Designing a minibinder against a clam dynein heavy chain

An aspartate at the end of a short helix is the landmark of this site, where a glutamine and two arginines from the starting binder converge. It belongs to a cytoplasmic-like dynein heavy chain from the clam Mya arenaria, and the sequence used may be just one domain of that protein. Every structure and binding effect here is a prediction, and experiments could disagree.

The target: MSKEDKLKLLEEKAEKVATLSKRDMTELKSFGNPPTAIVDVLGATLKLLGEENTDWKNIMYSMSRNDGRSMQDLIADYDPDDVPDDKRAEAKKTLSQYDFEKVNRISVFTAVVYAWAVVAADF

The starting minibinder, 71 residues long: QLRPYENFTPAQRALVRRLEEEYVASGGDPAIRRRIEIVVPAIVERKRERAERRARKRAAEASGGSSSSSQ

Structure prediction before any mutation:
């Protein structure tokens, strides 16, 4: 797949992330002890976005902050040229443990983000 | 033209549209308005920063890193 094809796909996935509702996010935050897949997928996403802390507390903060730097905000502005190769490789390795269908059965929000993150990590 | 935000990508436009829809559905919740007033300038600022970064990269490549003439 060419870089141009990857960029087009990335934009399509980012648009779907941008349309995720507050209810989709609230359902996810109701997990008292989230499944490992959720933490891994959303943690890998934060890594791609330049975050060092991928703990569940920081993931929840990233999803809910209102200062223009939420996970959804930063995904809409993502540029693969800004991501260090080692962070991209770490995220790709984590994401390779999963597939869309299994994530989607746990959390629609996380599955939509996963679809974006897999593309983002493969640059 | 769907919005005055002429240089937004489809994802950025979708993000703003979603917030606007939430604002209307809430009956004008000022917290949502405040979030829109933060998010839109943040998108604009990040686009400006990216444009500046690309301009610096282009200028560096165009100069070839050489400036031997002192005249």
């Amino acid at each position: 797949m060419s870089k141009e094809d990857k960029l087009k796909l990335l934009e399509e996935k980012a648009e779907k992330v941008a349309t995720l509702s507050k209810r989709d996010m609230t359902e996810l935050k109701s997990f008292g002890n989230p499944p490992t897949a959720i933490v891994d997928v959303l943690g890998a996403t934060l890594k791609l976005l330049g975050e060092e802390n991928t703990d569940w507390k920081n993931i929840m903060y990233s999803m809910s902050r209102n200062d223009g730097r939420s996970m959804q905000d930063l995904i809409a502005d993502y540029d693969p040229d800004d991501v260090p190769d080692d962070k991209r490789a770490e995220a790709k390795k984590t994401l390779s443990q999963y597939d869309f269908e299994k994530v989607n059965r746990i959390s629609v929000f996380t599955a939509v983000v996963y679809a974006w993150a897999v593309v983002a990590a493969d640059f | 033209q769907l919005r005055p935000y002429e240089n937004f990508t489809p994802a950025q436009r979708a993000l703003v549209r979603r917030l606007e829809e939430e604002y209307v559905a809430s009956g004008g919740d000022p917290a949502i308005r405040r979030r829109i007033e933060i998010v839109v300038p943040a998108i604009v600022e990040r686009k400006r920063e990216r444009a500046e970064r690309r301009a610096r990269k282009r200028a560096a490549e165009a100069s070839g890193g050489s400036s031997s003439s002192s005249q």

That aspartate is the target's D77, with D73, D79 and D82 nearby. The binder's first helix lies against target residues 11 to 20 and A76, while its second runs from the target's N66 loop to D82. Mutations always refer to the binder. Each design is built on the reference, meaning the best design so far, and compared with it.

1. Binder A11 nestles against the target's A14, E15 and A76, with a backbone hydrogen bond to E11. Binder Q12 rests on target A76 and hydrogen-bonds to D77, and binder A14 only grazes the surface. Do A11R, Q12K and A14G make a weaker binder? Yes, the prediction is far weaker, with no reliable bound structure. Positive charge might seem suited to this acidic site, but arginine may not fit where alanine sits, and glycine can loosen a helix.

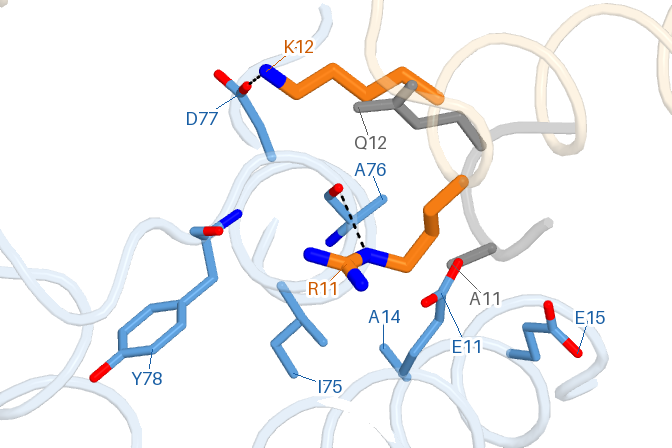
A11R and Q12K near target E11, E15, A76 and D77, with old side chains gray, new ones orange and target residues blue. Throughout, dashed lines are the polar contacts of just the one model drawn; the text goes by what most predictions agree on, which may be fewer bonds.

2. Binder T9, just before the first helix, brushes the target's E11 and A76, while binder I38 lies against target D67. What is the impact of T9S and I38N? Predicted binding strength increases, and this becomes the reference. S9 hydrogen-bonds to target E11, and N38 adds a hydrogen bond to the backbone of target N66 while staying against D67. Binder A42 also settles onto target G68, and R54 gains a salt bridge to D82. An amide plausibly suits this polar loop better than a hydrocarbon does, though either mutation could supply the gain.

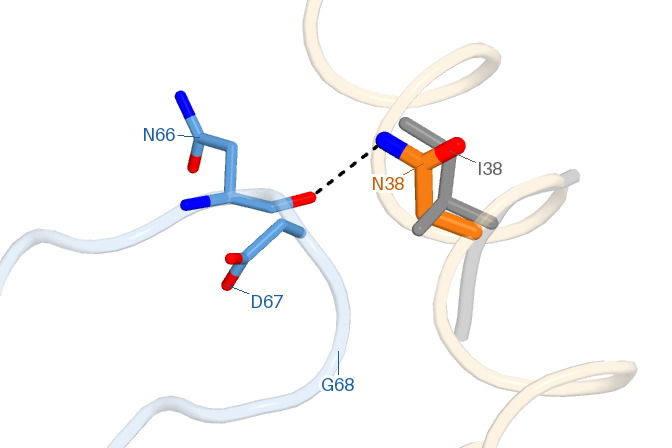
I38N beside the target's N66, D67 and G68.

3. Binder V39 hardly reaches the target's G68 and D73, whereas R50 forms salt bridges with D77, D79 and D82 and a hydrogen bond to the D77 backbone. With V39A and R50L, does the binder become less sticky? Yes, it is predicted to be much less sticky, and no dependable pose emerges. Leucine can supply neither the charge nor the hydrogen bond, making it the likelier cause.

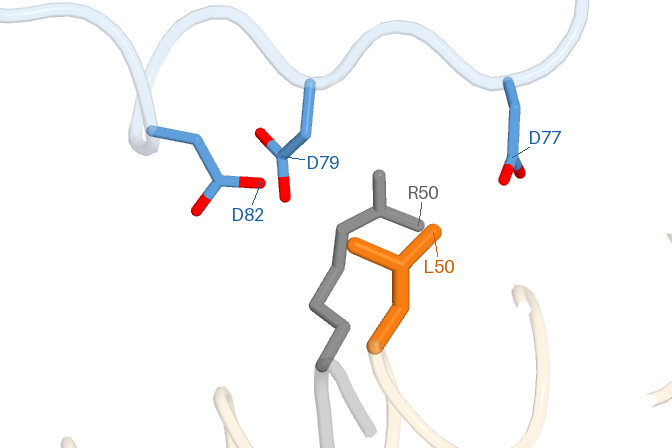
R50L among the target's D77, D79 and D82.

4. Binder P10 leans on the target's E11 and E15, N38 holds the N66 backbone, and A42 sits on G68. Would P10S, N38D and A42G make the binder better? Probably not; the prediction looks far worse, and the binder's placement becomes uncertain. Aspartate lacks asparagine's hydrogen-bond donor and puts a negative charge beside target D67. The other two mutations trim contact surface and add flexibility, so all three may contribute.

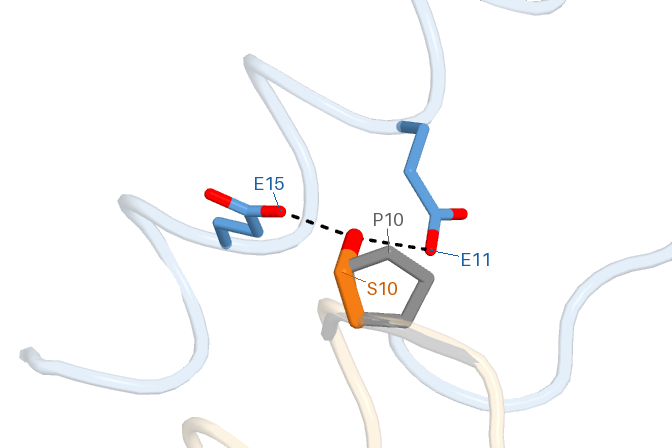
P10S next to the target's E11 and E15.

5. Binder A14 skims the target's A18, L15 rests on D73, and R50 ties into the aspartate cluster. Do A14V, L15A and R50E weaken binding? Yes, greatly, according to a prediction that yields no trustworthy complex. Glutamate facing three aspartates probably turns attraction into repulsion, and shortening L15 may add to the damage.

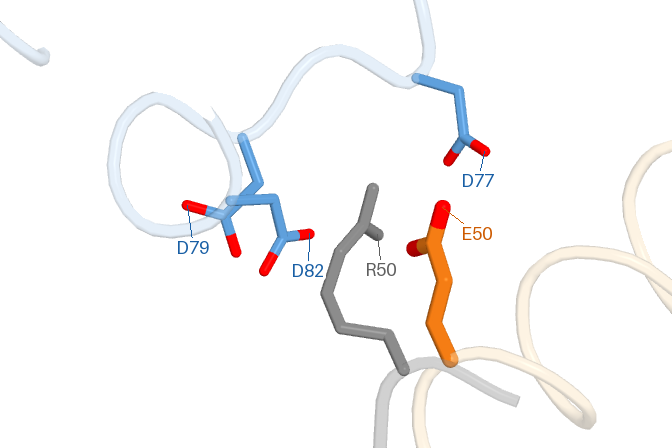
R50E facing the target's D77, D79 and D82.

6. Binder A11 is enclosed by the target's A14, E15 and A76, while binder E22 only just reaches target K22. How do A11L and E22M affect binding strength? The computed strength drops sharply, with no credible docking arrangement. Since position 22 is peripheral, the simplest inference is that leucine is too large for the space at 11.

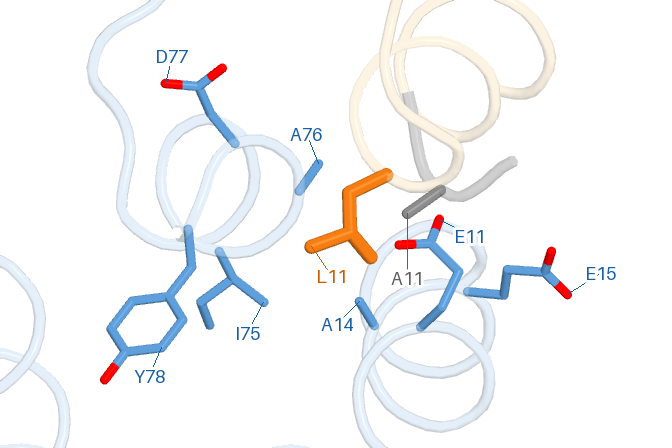
A11L laid onto the earlier design's pose, near target E11, A14, E15 and A76.

7. Binder A11 fills that same niche, E22 lies at the rim by target K22, and R50 bridges the target's aspartates. Do A11Q, E22D and R50A leave the binder less sticky? Yes, far less in the prediction, which cannot place it with confidence. Crowding at 11 and the missing charge at 50 are both plausible causes, and this design cannot separate them.

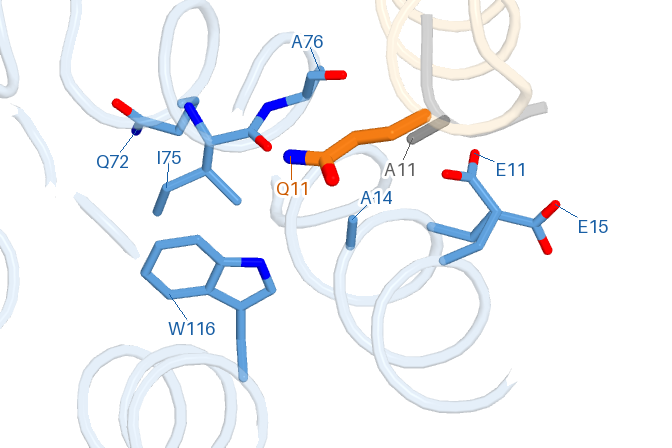
A11Q laid onto the earlier design's pose, near target E11, A14, E15, Q72 and A76.

8. In the reference, binder L15 lies on the target's D73, R35 forms a salt bridge with that same aspartate, and N38 bonds to the N66 backbone. Would L15G, R35L and N38D be an improvement? Probably not; predicted binding is much worse, with no convincing pose. The mutations remove two partners of target D73 and again bring an acid up to D67, so the middle of the interface likely loses several supports at once.

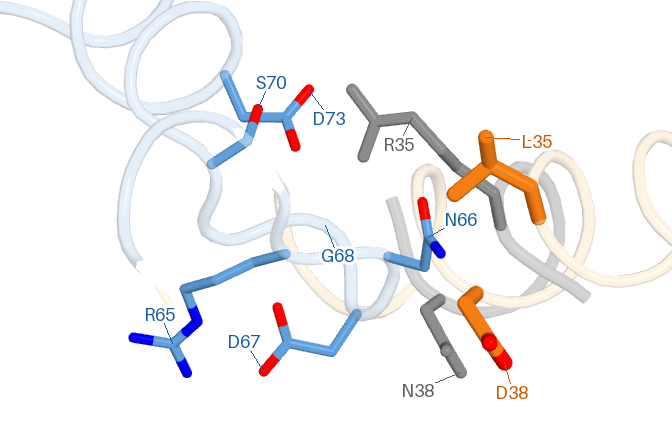
R35L and N38D near the target's N66, D67, G68 and D73.

9. Binder A11 sits tight against the target's E15 and A76, and R50 reaches D77, D79 and D82. Do A11H and R50K make a weaker binder? Yes, a far weaker one is predicted, and its position is unresolved. Lysine keeps the charge at 50, though it offers fewer hydrogen bonds. Histidine joins arginine, leucine and glutamine as bulky replacements for A11 that accompany a lost pose, which suggests a size limit there.

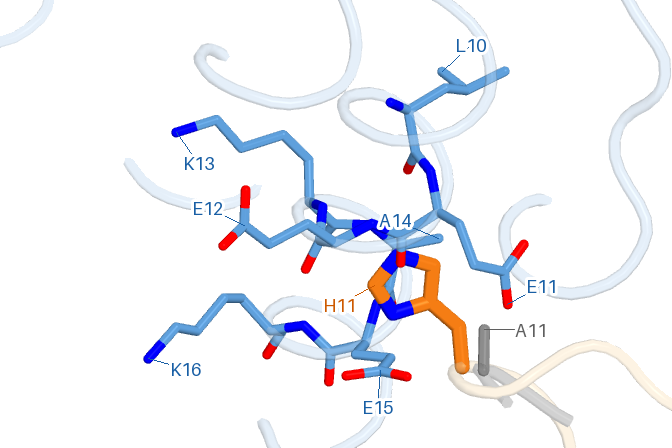
A11H laid onto the earlier design's pose, beside target residues L10 to K16.

10. Binder Q12 bonds to the target's D77, and R18 to the backbone of target A18 and L20. Binder R46 lies across target L74, bonds to the G68 backbone and pairs with D77, despite the like charge of R69 nearby. What do Q12R, R18V and R46D do to binding strength? It falls steeply in the prediction, leaving no reliable complex. Valine cannot make those side-chain hydrogen bonds, and aspartate at 46 probably repels target D77.

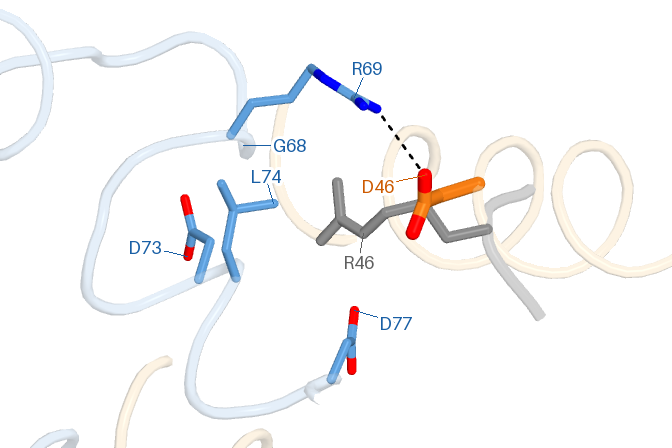
R46D near the target's G68, R69, L74 and D77.

11. Binder Q12 touches the target's A76 and D77, while binder S68 and S70 are in the tail and make no lasting contact. With Q12S, S68P and S70L, is the binder less sticky? No, it is predicted to be stickier, and all three carry into the new reference. Binder S12 and S9 both hydrogen-bond to the backbone of target A76, and L15 now touches that residue too, although R50 loses its salt bridge to D77. A short side chain may let the first helix sit closer. The tail stays unengaged, which points to Q12S without proving it responsible.

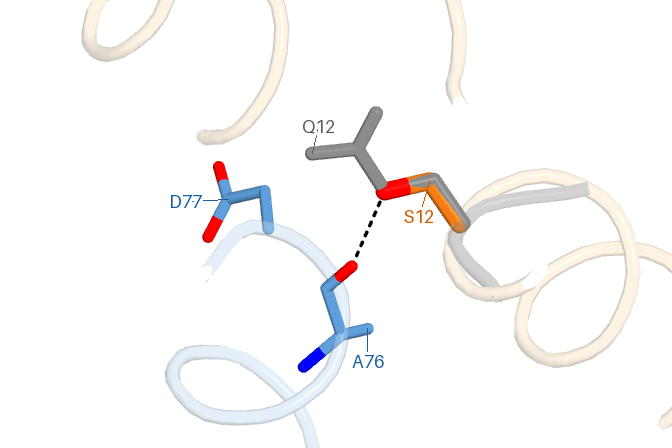
Q12S beside the target's A76 and D77.

12. Binder P4 is in the opening loop, V16 in the first helix and P41 in the second, and none holds steady contact with the target. Would P4Q, V16I and P41A make the binder better? Probably, yes; predicted binding improves, and this becomes the reference. The new residues stay off the target too, so direct contacts do not explain the gain. Elsewhere, binder I43 meets target D77 and R50 regains its salt bridge there, while L15 leaves A76. Removing a proline from mid-helix may help position the second helix.

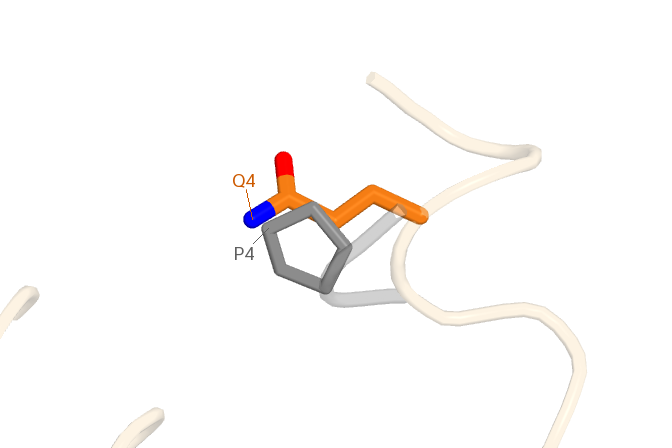
P4Q, with no target residue close enough to be drawn.

13. Binder N38 bonds to the target's N66 backbone, and R50 again pairs with D77, D79 and D82. Do N38Y and R50H weaken binding? Yes, the computed loss is large. Y38 still lies on target D67 but drops the hydrogen bond. H50 touches target D79 and hydrogen-bonds to D82, with no salt bridges left. Histidine, shorter and mostly neutral, seems a poor substitute among so many acids.

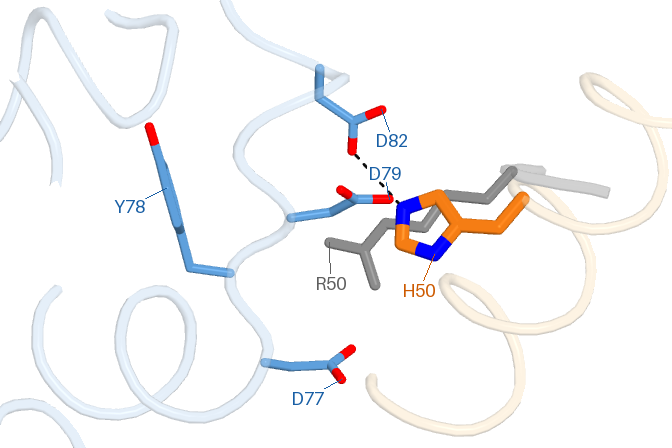
R50H near the target's D77, Y78, D79 and D82.

14. Binder L15 rests on the target's D73, and V39 sits just shy of G68 and D73. What is the impact of L15R and V39N? Predicted binding strength decreases. R15 reaches target A18 and Q72 and forms a salt bridge with D73, while N39 remains marginal. However, binder R35 gives up its own bridge to D73 for a hydrogen bond to N66, and I43 leaves D77. The new ion pair may simply displace an existing one.

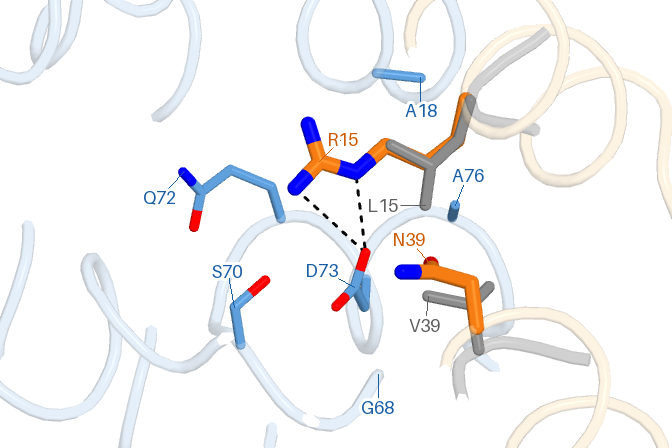
L15R and V39N around the target's A18, G68, Q72 and D73.

15. Binder L15 lies on target D73 with V39 close by, while R18 touches target T19 and bonds to the L20 backbone. Do L15Y, R18S and V39H make the binder less sticky? Yes, much less sticky by prediction. Y15 and H39 both hydrogen-bond to target D73, but S18 barely reaches the surface. Binder S12 and R46 lose their bonds to the target backbone, and R35 loses its salt bridge. Two new rings around D73 may push the helices out of position.

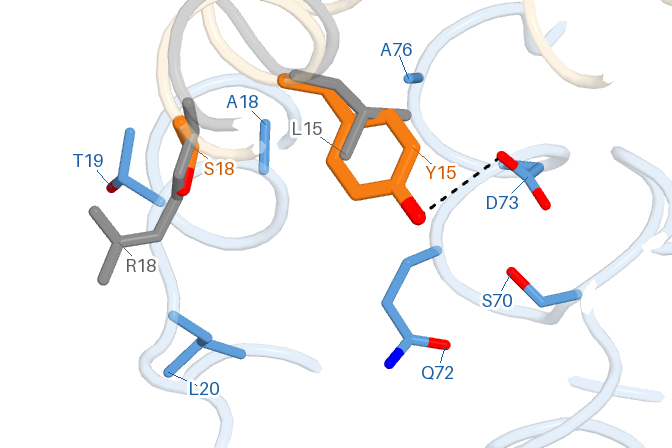
L15Y and R18S near the target's A18, T19, L20, Q72 and D73.

16. Binder S9 bonds to the target's A76 backbone, V39 hovers near D73, and R53 pairs with D82. Would S9N, V39Q and R53Y help? Probably not; the prediction looks far worse. N9 keeps the backbone bond and Q39 gains a hydrogen bond to target D73, but Y53 finds no steady partner. Binder R35, N38 and I43 lose their links to target D73, N66 and D77, respectively. One new bond apparently cannot repay so much lost along the second helix.

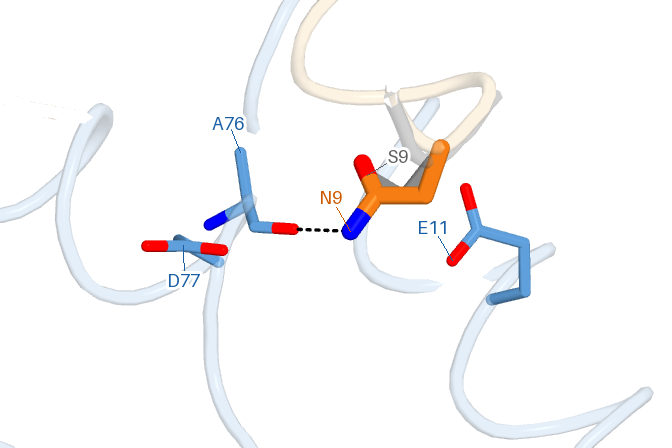
S9N near the target's E11, A76 and D77.

17. Binder A14 grazes the target's A18 and T19, N38 holds the N66 backbone, and R46 links G68 to D77. Do A14I, N38Q and R46M make a weaker binder? Yes, weaker binding is predicted. I14 adds contact with target E15 and A18, and M46 lies against R69, L74 and D77, but without arginine's polar bonds. Q38 barely meets the loop, and binder S12, R35 and I43 also lose interactions. Extra nonpolar contact seems not to compensate for well-placed polar groups.

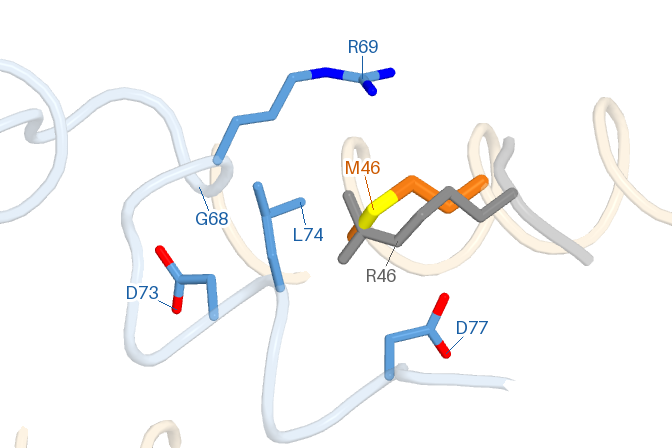
R46M among the target's G68, R69, L74 and D77.

18. Binder E22 is at the edge of contact with target K22, while R46 and R50 share target D77 and extend to G68, D79 and D82. How do E22K, R46K and R50K change binding strength? The predicted strength decreases. Binder K46 pairs with target D77 and D82 but leaves G68, K50 keeps only D79, and R54 loses its bridge to D79. Arginine's broad tip probably links several partners better than lysine's, though the new like charge facing target K22 may also cost something.

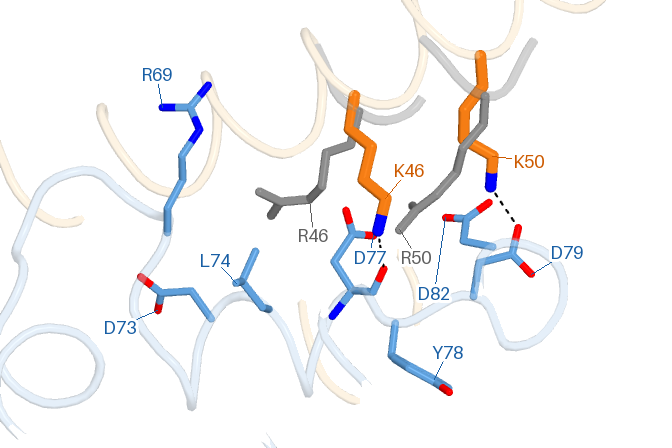
R46K and R50K near the target's L74, D77, D79 and D82.

The best overall is design 12, which carries P4Q, T9S, Q12S, V16I, I38N, P41A, S68P and S70L. It is predicted to bind far better than the start, with a confidently modelled interface.

Its sequence: QLRQYENFSPASRALIRRLEEEYVASGGDPAIRRRIENVVAAIVERKRERAERRARKRAAEASGGSSPSLQ

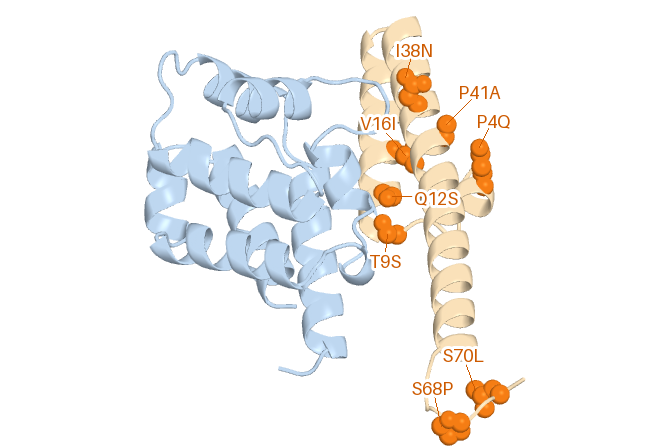
The final complex, with the target pale blue, the binder pale orange and side chains that differ from the start as orange spheres.

What does this target want from a binder? Because every design combines mutations, the lessons for single positions are inferences. The predictions favor arginines at binder positions 46, 50, 53 and 54 to meet the target's D77, D79 and D82, with R35 paired to D73. They favor asparagine at 38 for the target's N66 backbone, alanine at 42 against G68, isoleucine at 43 against D77, and a second helix without the proline at 41.

On the first helix, they favor a compact contact face: alanine at 11 beside P10, and serines at 9 and 12 bonding to the target's A76 backbone. Leucine at 15 covers target D73, and arginine at 18 reaches the L20 backbone. The predictions argue against bulk at 11, acids at 38, 46 or 50, trading the key arginines even for lysine, and new partners for target D73 at 15 or 39 that come at the expense of the binder's R35.